Interviewer: The target is the DUF4351 domain-containing protein from Thermosynechococcus.

Target sequence: AREEGLQQGLQQGLQQGLQQGLQQGLQEGEVLVVLRLLRRRFGSVPRELEECIRHLSPNQIEALAEALLDFTDLEEVFAWLNRSA

Starting binder: SKEFEKKIEEGIKKAVEEINKTGHFQVIRLKDKKKNRILRMLIPPPAKDEKGELKYNFVVLLSDGKKKELFRGSAKDAKEIIKKVKEIVKKAQ

Designer: Every structure and binding outcome here is a computed prediction, untested by experiment.

Interviewer: What is your verdict on the binder mutation His24Asn?

Designer: Unfavourable; predicted binding goes down. His24 sits in a loop and only grazes the target's Ala85, yet the variant has no reliable placement. So light a contact doesn't explain the drop.

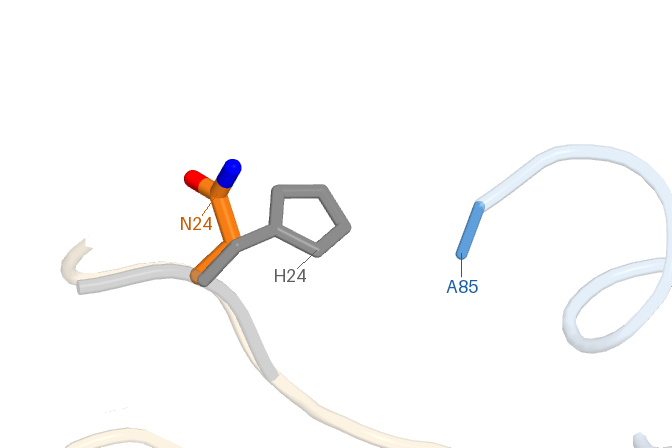
His24Asn near Ala85, with the old side chain gray, the new one orange and target residues blue. Each close-up shows one of several predicted models, with close polar atoms joined by dashes; the text follows the consensus of the predictions, so the two can differ.

Interviewer: Does binding rise with His24Ile?

Designer: No, it is predicted to fall sharply, leaving the binding mode uncertain. Isoleucine branches close to the backbone and may suit this loop poorly, though the contacts don't show that.

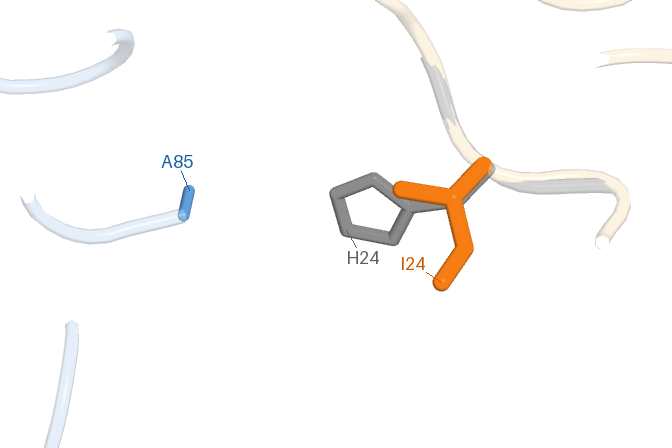
His24Ile overlaid on the earlier pose, near target Ala85.

Interviewer: I only want variants that improve binding. Does Leu70Gln qualify?

Designer: It doesn't; modelled binding goes down. Leu70, on the binder's fifth strand, rests against the target's Pro46. Polar glutamine is probably a poorer partner for that nonpolar ring, and no clear pose emerges.

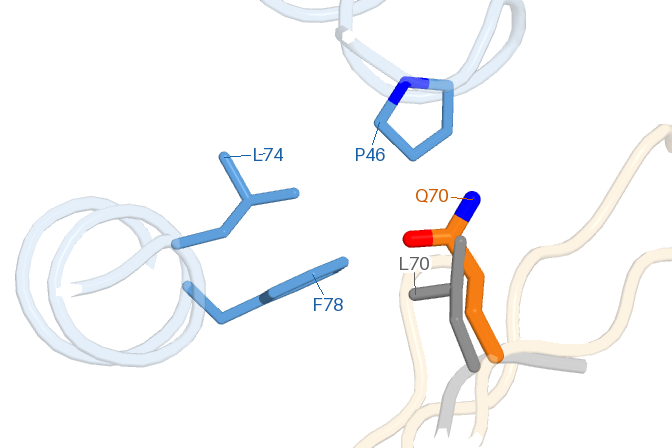
Leu70Gln with target Pro46, Leu74 and Phe78.

Interviewer: How do you judge Arg72Asp?

Designer: Very unfavourable; predicted binding drops steeply, with no dependable pose. Arg72, on the same strand, forms a salt bridge with the target's Glu48 while lying near its positive Arg47. Aspartate would put a negative charge by Glu48, which likely outweighs any relief near Arg47.

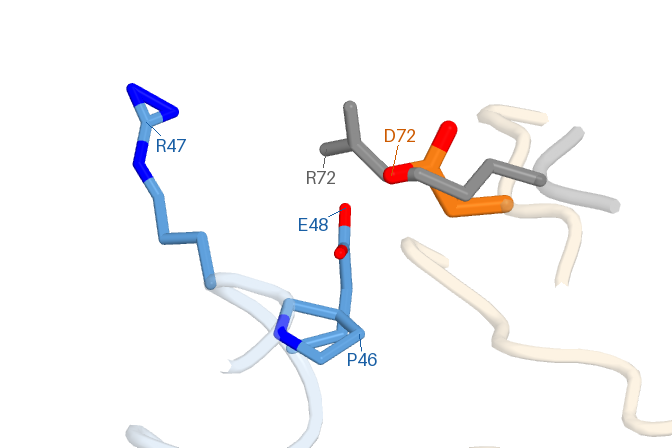
Arg72Asp with target Pro46, Arg47 and Glu48.

Interviewer: Is binding stronger after Leu61Asn?

Designer: No, it is computed to be far weaker. Leu61, on the fourth strand, lies against Glu75 and Phe78 in a target helix. Shorter, polar asparagine presumably covers the aromatic ring badly, and the binder's position becomes unclear.

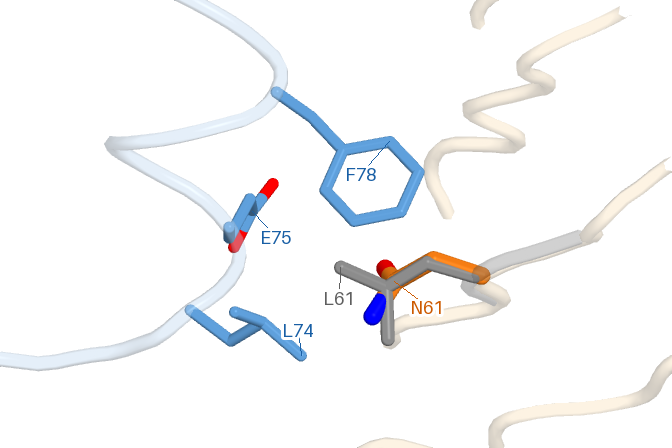
Leu61Asn overlaid on the earlier pose, with target Leu74, Glu75 and Phe78.

Interviewer: Would Lys68Phe make the cut?

Designer: It wouldn't; expected binding falls a long way. Lys68, on the fifth strand, touches the target's Asp73 and Glu75 and pairs its charge with Asp73. Phenylalanine offers those acids no charge, which may be why no convincing complex forms.

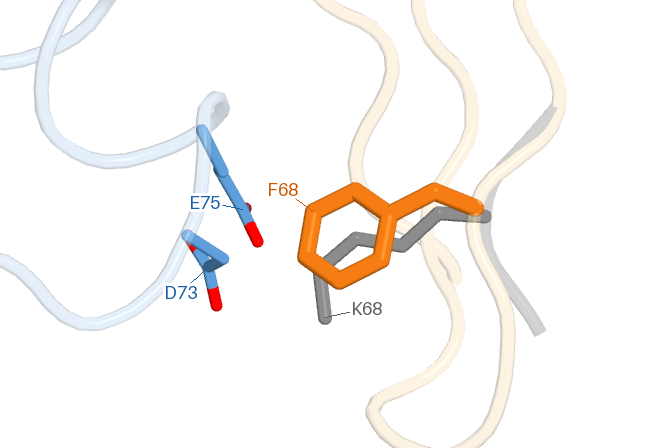
Lys68Phe overlaid on the earlier pose, with target Asp73 and Glu75.

Interviewer: What is the verdict on Phe25Leu?

Designer: Strongly unfavourable for predicted binding, and the pose is unresolved. From its loop, Phe25 spans the target's Cys52, Leu56 and Ala85. Leucine is also hydrophobic, so the ring's size and shape seem to matter.

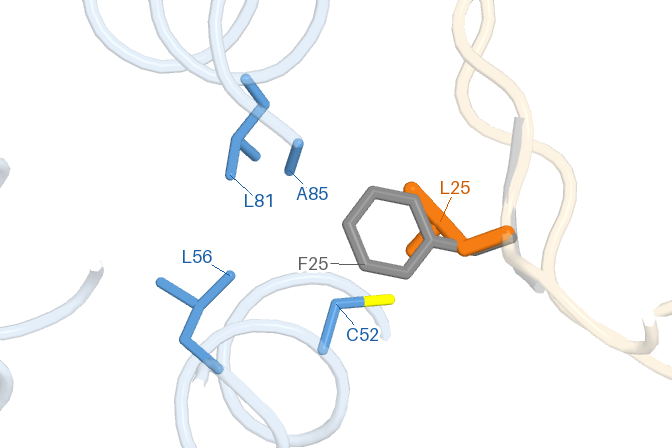
Phe25Leu overlaid on the earlier pose, with target Cys52, Leu56, Leu81 and Ala85.

Interviewer: Does binding rise with His24Trp and Leu42Thr together?

Designer: No, it plunges in the prediction, with no trustworthy placement. His24 merely brushes Ala85, whereas Leu42, on the second strand, nestles against the target's Leu49, Cys52 and Phe78. Threonine could underfill that patch, but either mutation may be responsible.

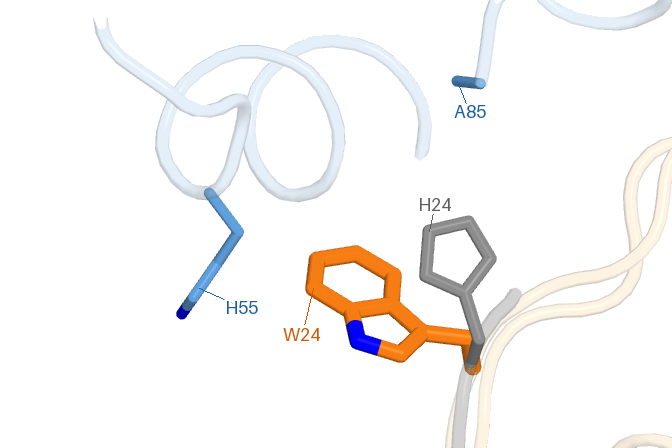
His24Trp overlaid on the earlier pose, near target His55 and Ala85.

Interviewer: Does Arg40Lys count as an improvement?

Designer: It doesn't; modelled binding is much weaker and the pose doubtful. Arg40, on the second strand, lies across the target's Glu75, Phe78 and Ala79, making a salt bridge to Glu75. Lysine keeps the charge, so the missing feature may be arginine's broad, flat end.

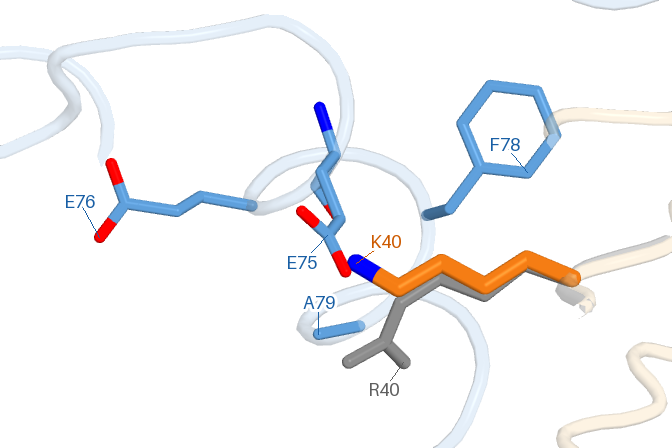
Arg40Lys overlaid on the earlier pose, with target Glu75, Glu76, Phe78 and Ala79.

Interviewer: How would you rate Arg40Glu?

Designer: Very unfavourable; predicted binding falls heavily, again without a settled pose. Glutamate probably covers less of the target helix, and it would bring a like charge to Glu75.

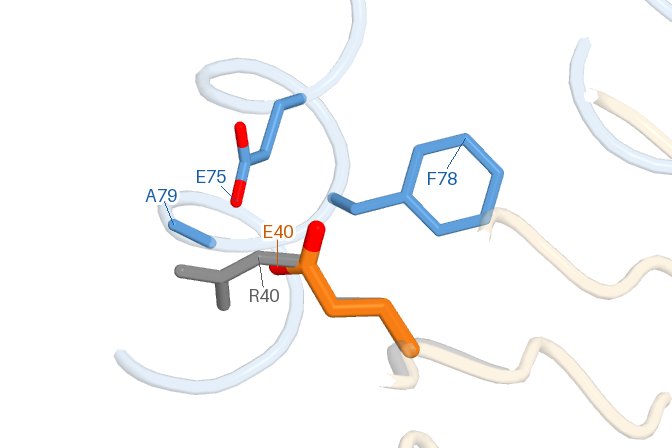
Arg40Glu overlaid on the earlier pose, with target Glu75, Phe78 and Ala79.

Interviewer: Does Pro44Trp raise binding?

Designer: No, computed binding drops sharply. Pro44, on the second strand, meets Glu48 and Cys52 on another target helix. Tryptophan may be too bulky there, as the variant finds no clear fit.

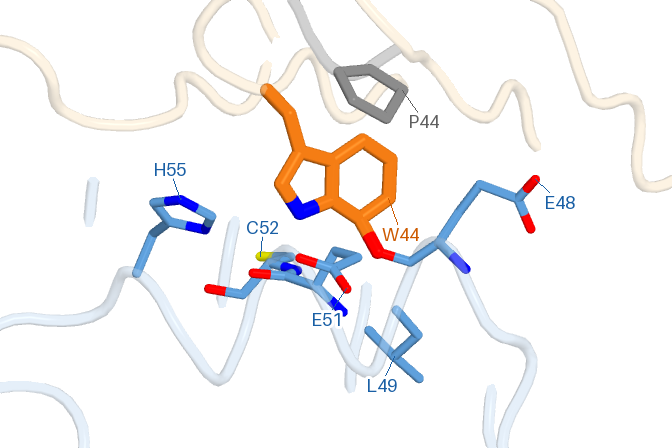
Pro44Trp with target Glu48, Leu49, Glu51, Cys52 and His55.

Interviewer: Does Pro44Leu qualify?

Designer: It does; predicted binding goes up. Leucine keeps the contacts with Glu48 and Cys52 and also reaches Glu51, while the binder's Leu42 and Arg72 gain packing against Glu48. A medium-sized, flexible side chain seems to fill the space without crowding it. This becomes the running best.

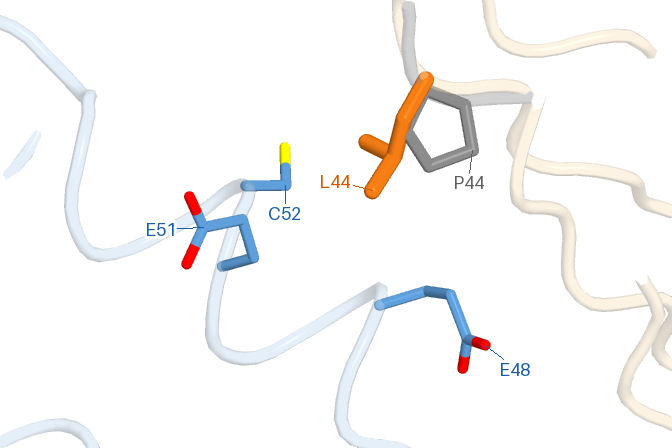
Pro44Leu with target Glu48, Glu51 and Cys52.

Interviewer: On that background, what is your verdict on Arg40Tyr?

Designer: Favourable; modelled binding goes up. Tyrosine gives up the salt bridge but still covers Glu75, Phe78 and Ala79, and the binder's Val27 gains a backbone hydrogen bond to the target's Asn82. Taken with lysine and glutamate, this suggests that a broad, flat side chain matters more than charge. Tyr40 joins Leu44 in the running best.

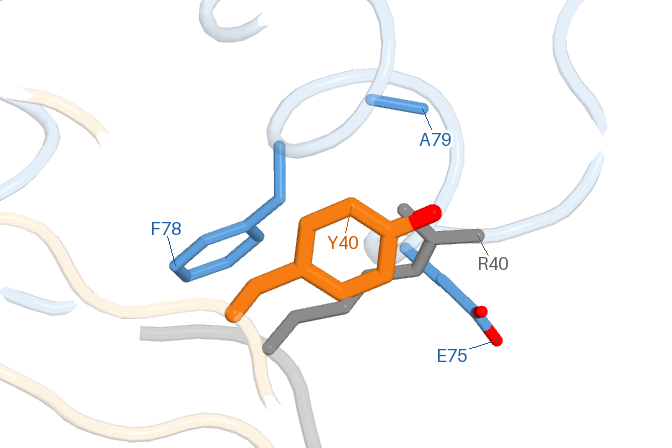
Arg40Tyr with target Glu75, Phe78 and Ala79.

Interviewer: Does binding increase with Asn57Tyr?

Designer: No, it is predicted to fall greatly. Asn57, on the fourth strand, only skims the target's Glu48, and tyrosine makes no lasting target contact. The binder shifts, and its Arg72 leaves the vicinity of Arg47. The large ring may not fit the original arrangement.

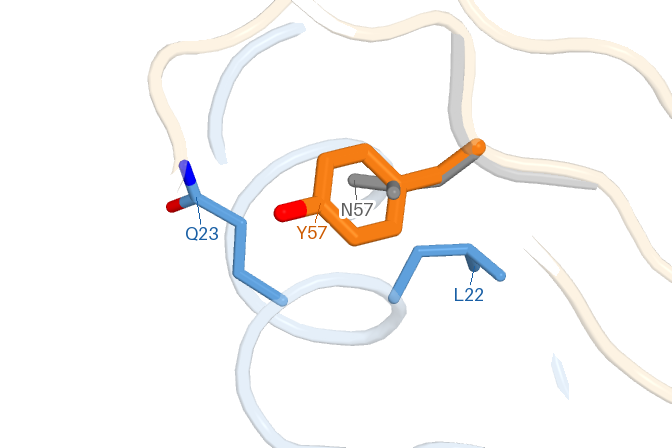
Asn57Tyr with the old binder overlaid on the new pose, showing target Leu22 and Gln23.

Interviewer: Is Leu44Phe with Lys68Asn worth keeping?

Designer: It isn't; expected binding is far lower, with no credible pose. Phenylalanine might crowd Glu48, Glu51 and Cys52, where Leu44 fits. Asparagine cannot make the salt bridges that Lys68 now forms with both Asp73 and Glu75. This variant can't separate the two effects.

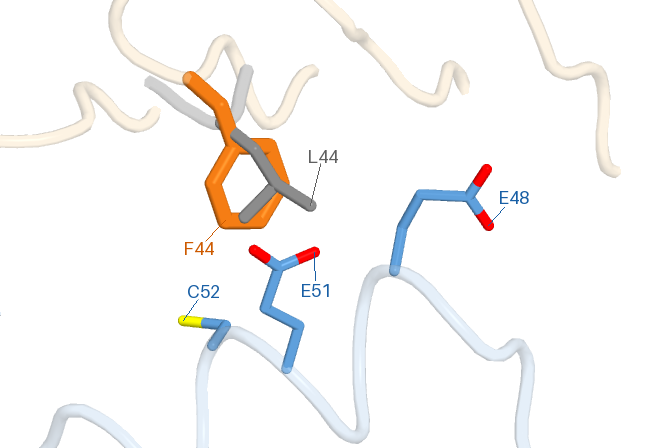
Leu44Phe with target Glu48, Glu51 and Cys52.

Interviewer: What do you make of Met41Ala with Arg72His?

Designer: Favourable; predicted binding goes up. Position 41, on the second strand, has no consistent target contact before or after. His72 still leans on Glu48, trades the salt bridge for a hydrogen bond, and picks up Pro46, which the binder's Val59 loses. The like-charge pairing with Arg47 also disappears. That could explain the gain, but neither mutation is tested alone. Both enter the running best.

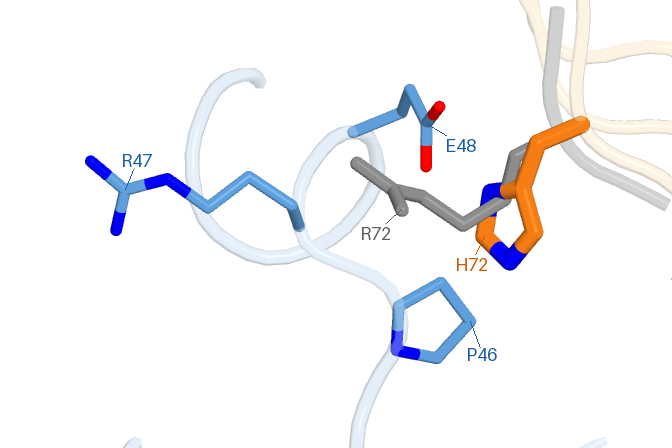
Arg72His with target Pro46, Arg47 and Glu48.

Interviewer: Does His24Asn raise binding in this design?

Designer: No, computed binding stays about flat, so His24 remains. Histidine now rests on the target's Ala85, and asparagine loses that contact at little apparent cost. The same mutation hurts the starting binder, so perhaps the improved interface tolerates it better.

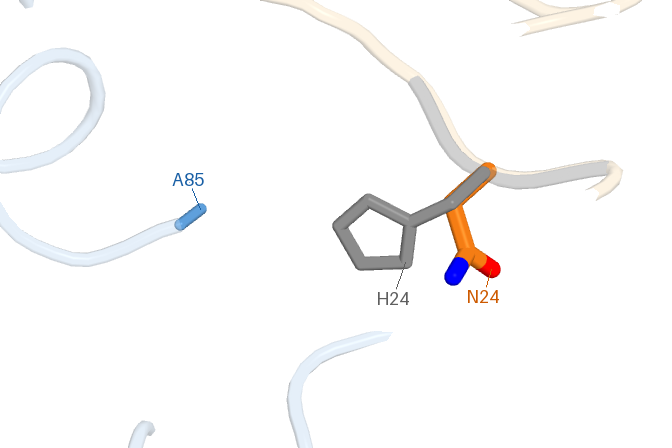
His24Asn near target Ala85.

Interviewer: Which design is best overall?

Designer: The one carrying Arg40Tyr, Met41Ala, Pro44Leu and Arg72His. It is predicted to bind far better than the start, with a confidently modelled interface.

Final binder: SKEFEKKIEEGIKKAVEEINKTGHFQVIRLKDKKKNRILYALILPPAKDEKGELKYNFVVLLSDGKKKELFHGSAKDAKEIIKKVKEIVKKAQ

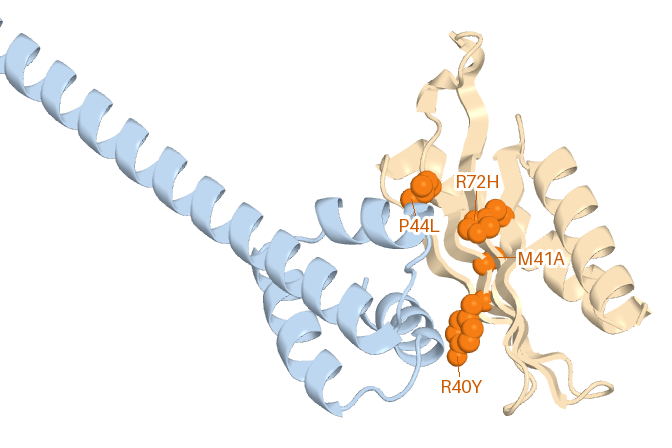
The final complex, with the target pale blue, the binder pale orange and the changed side chains as orange spheres.

Interviewer: What does this target want from a binder?

Designer: The predictions favour hydrophobic cover around the target's Phe78 and Cys52, supplied by the binder's Tyr40, Leu42, Val59, Leu61 and Leu70. Position 40 does best with a broad, flat side chain, and position 44 with leucine, which adds reach without aromatic bulk. Position 25 prefers its phenylalanine ring against the target's Cys52, Leu56, Leu81 and Ala85, while Val27 contacts Leu81 and Asn82.

At the polar edges, the models favour Lys68 beside the target's Asp73 and Glu75, with Ser63 also hydrogen-bonding to Glu75. They accept histidine at 72 as a partner for Glu48, at least alongside Ala41.

They argue against acids at binder positions 40 and 72, lysine at 40, polar replacements for Leu61 or Leu70, and removing the charge at 68. Large rings at 44 or 57 and isoleucine at 24 also fare badly, so even a position with little target contact can be sensitive to change.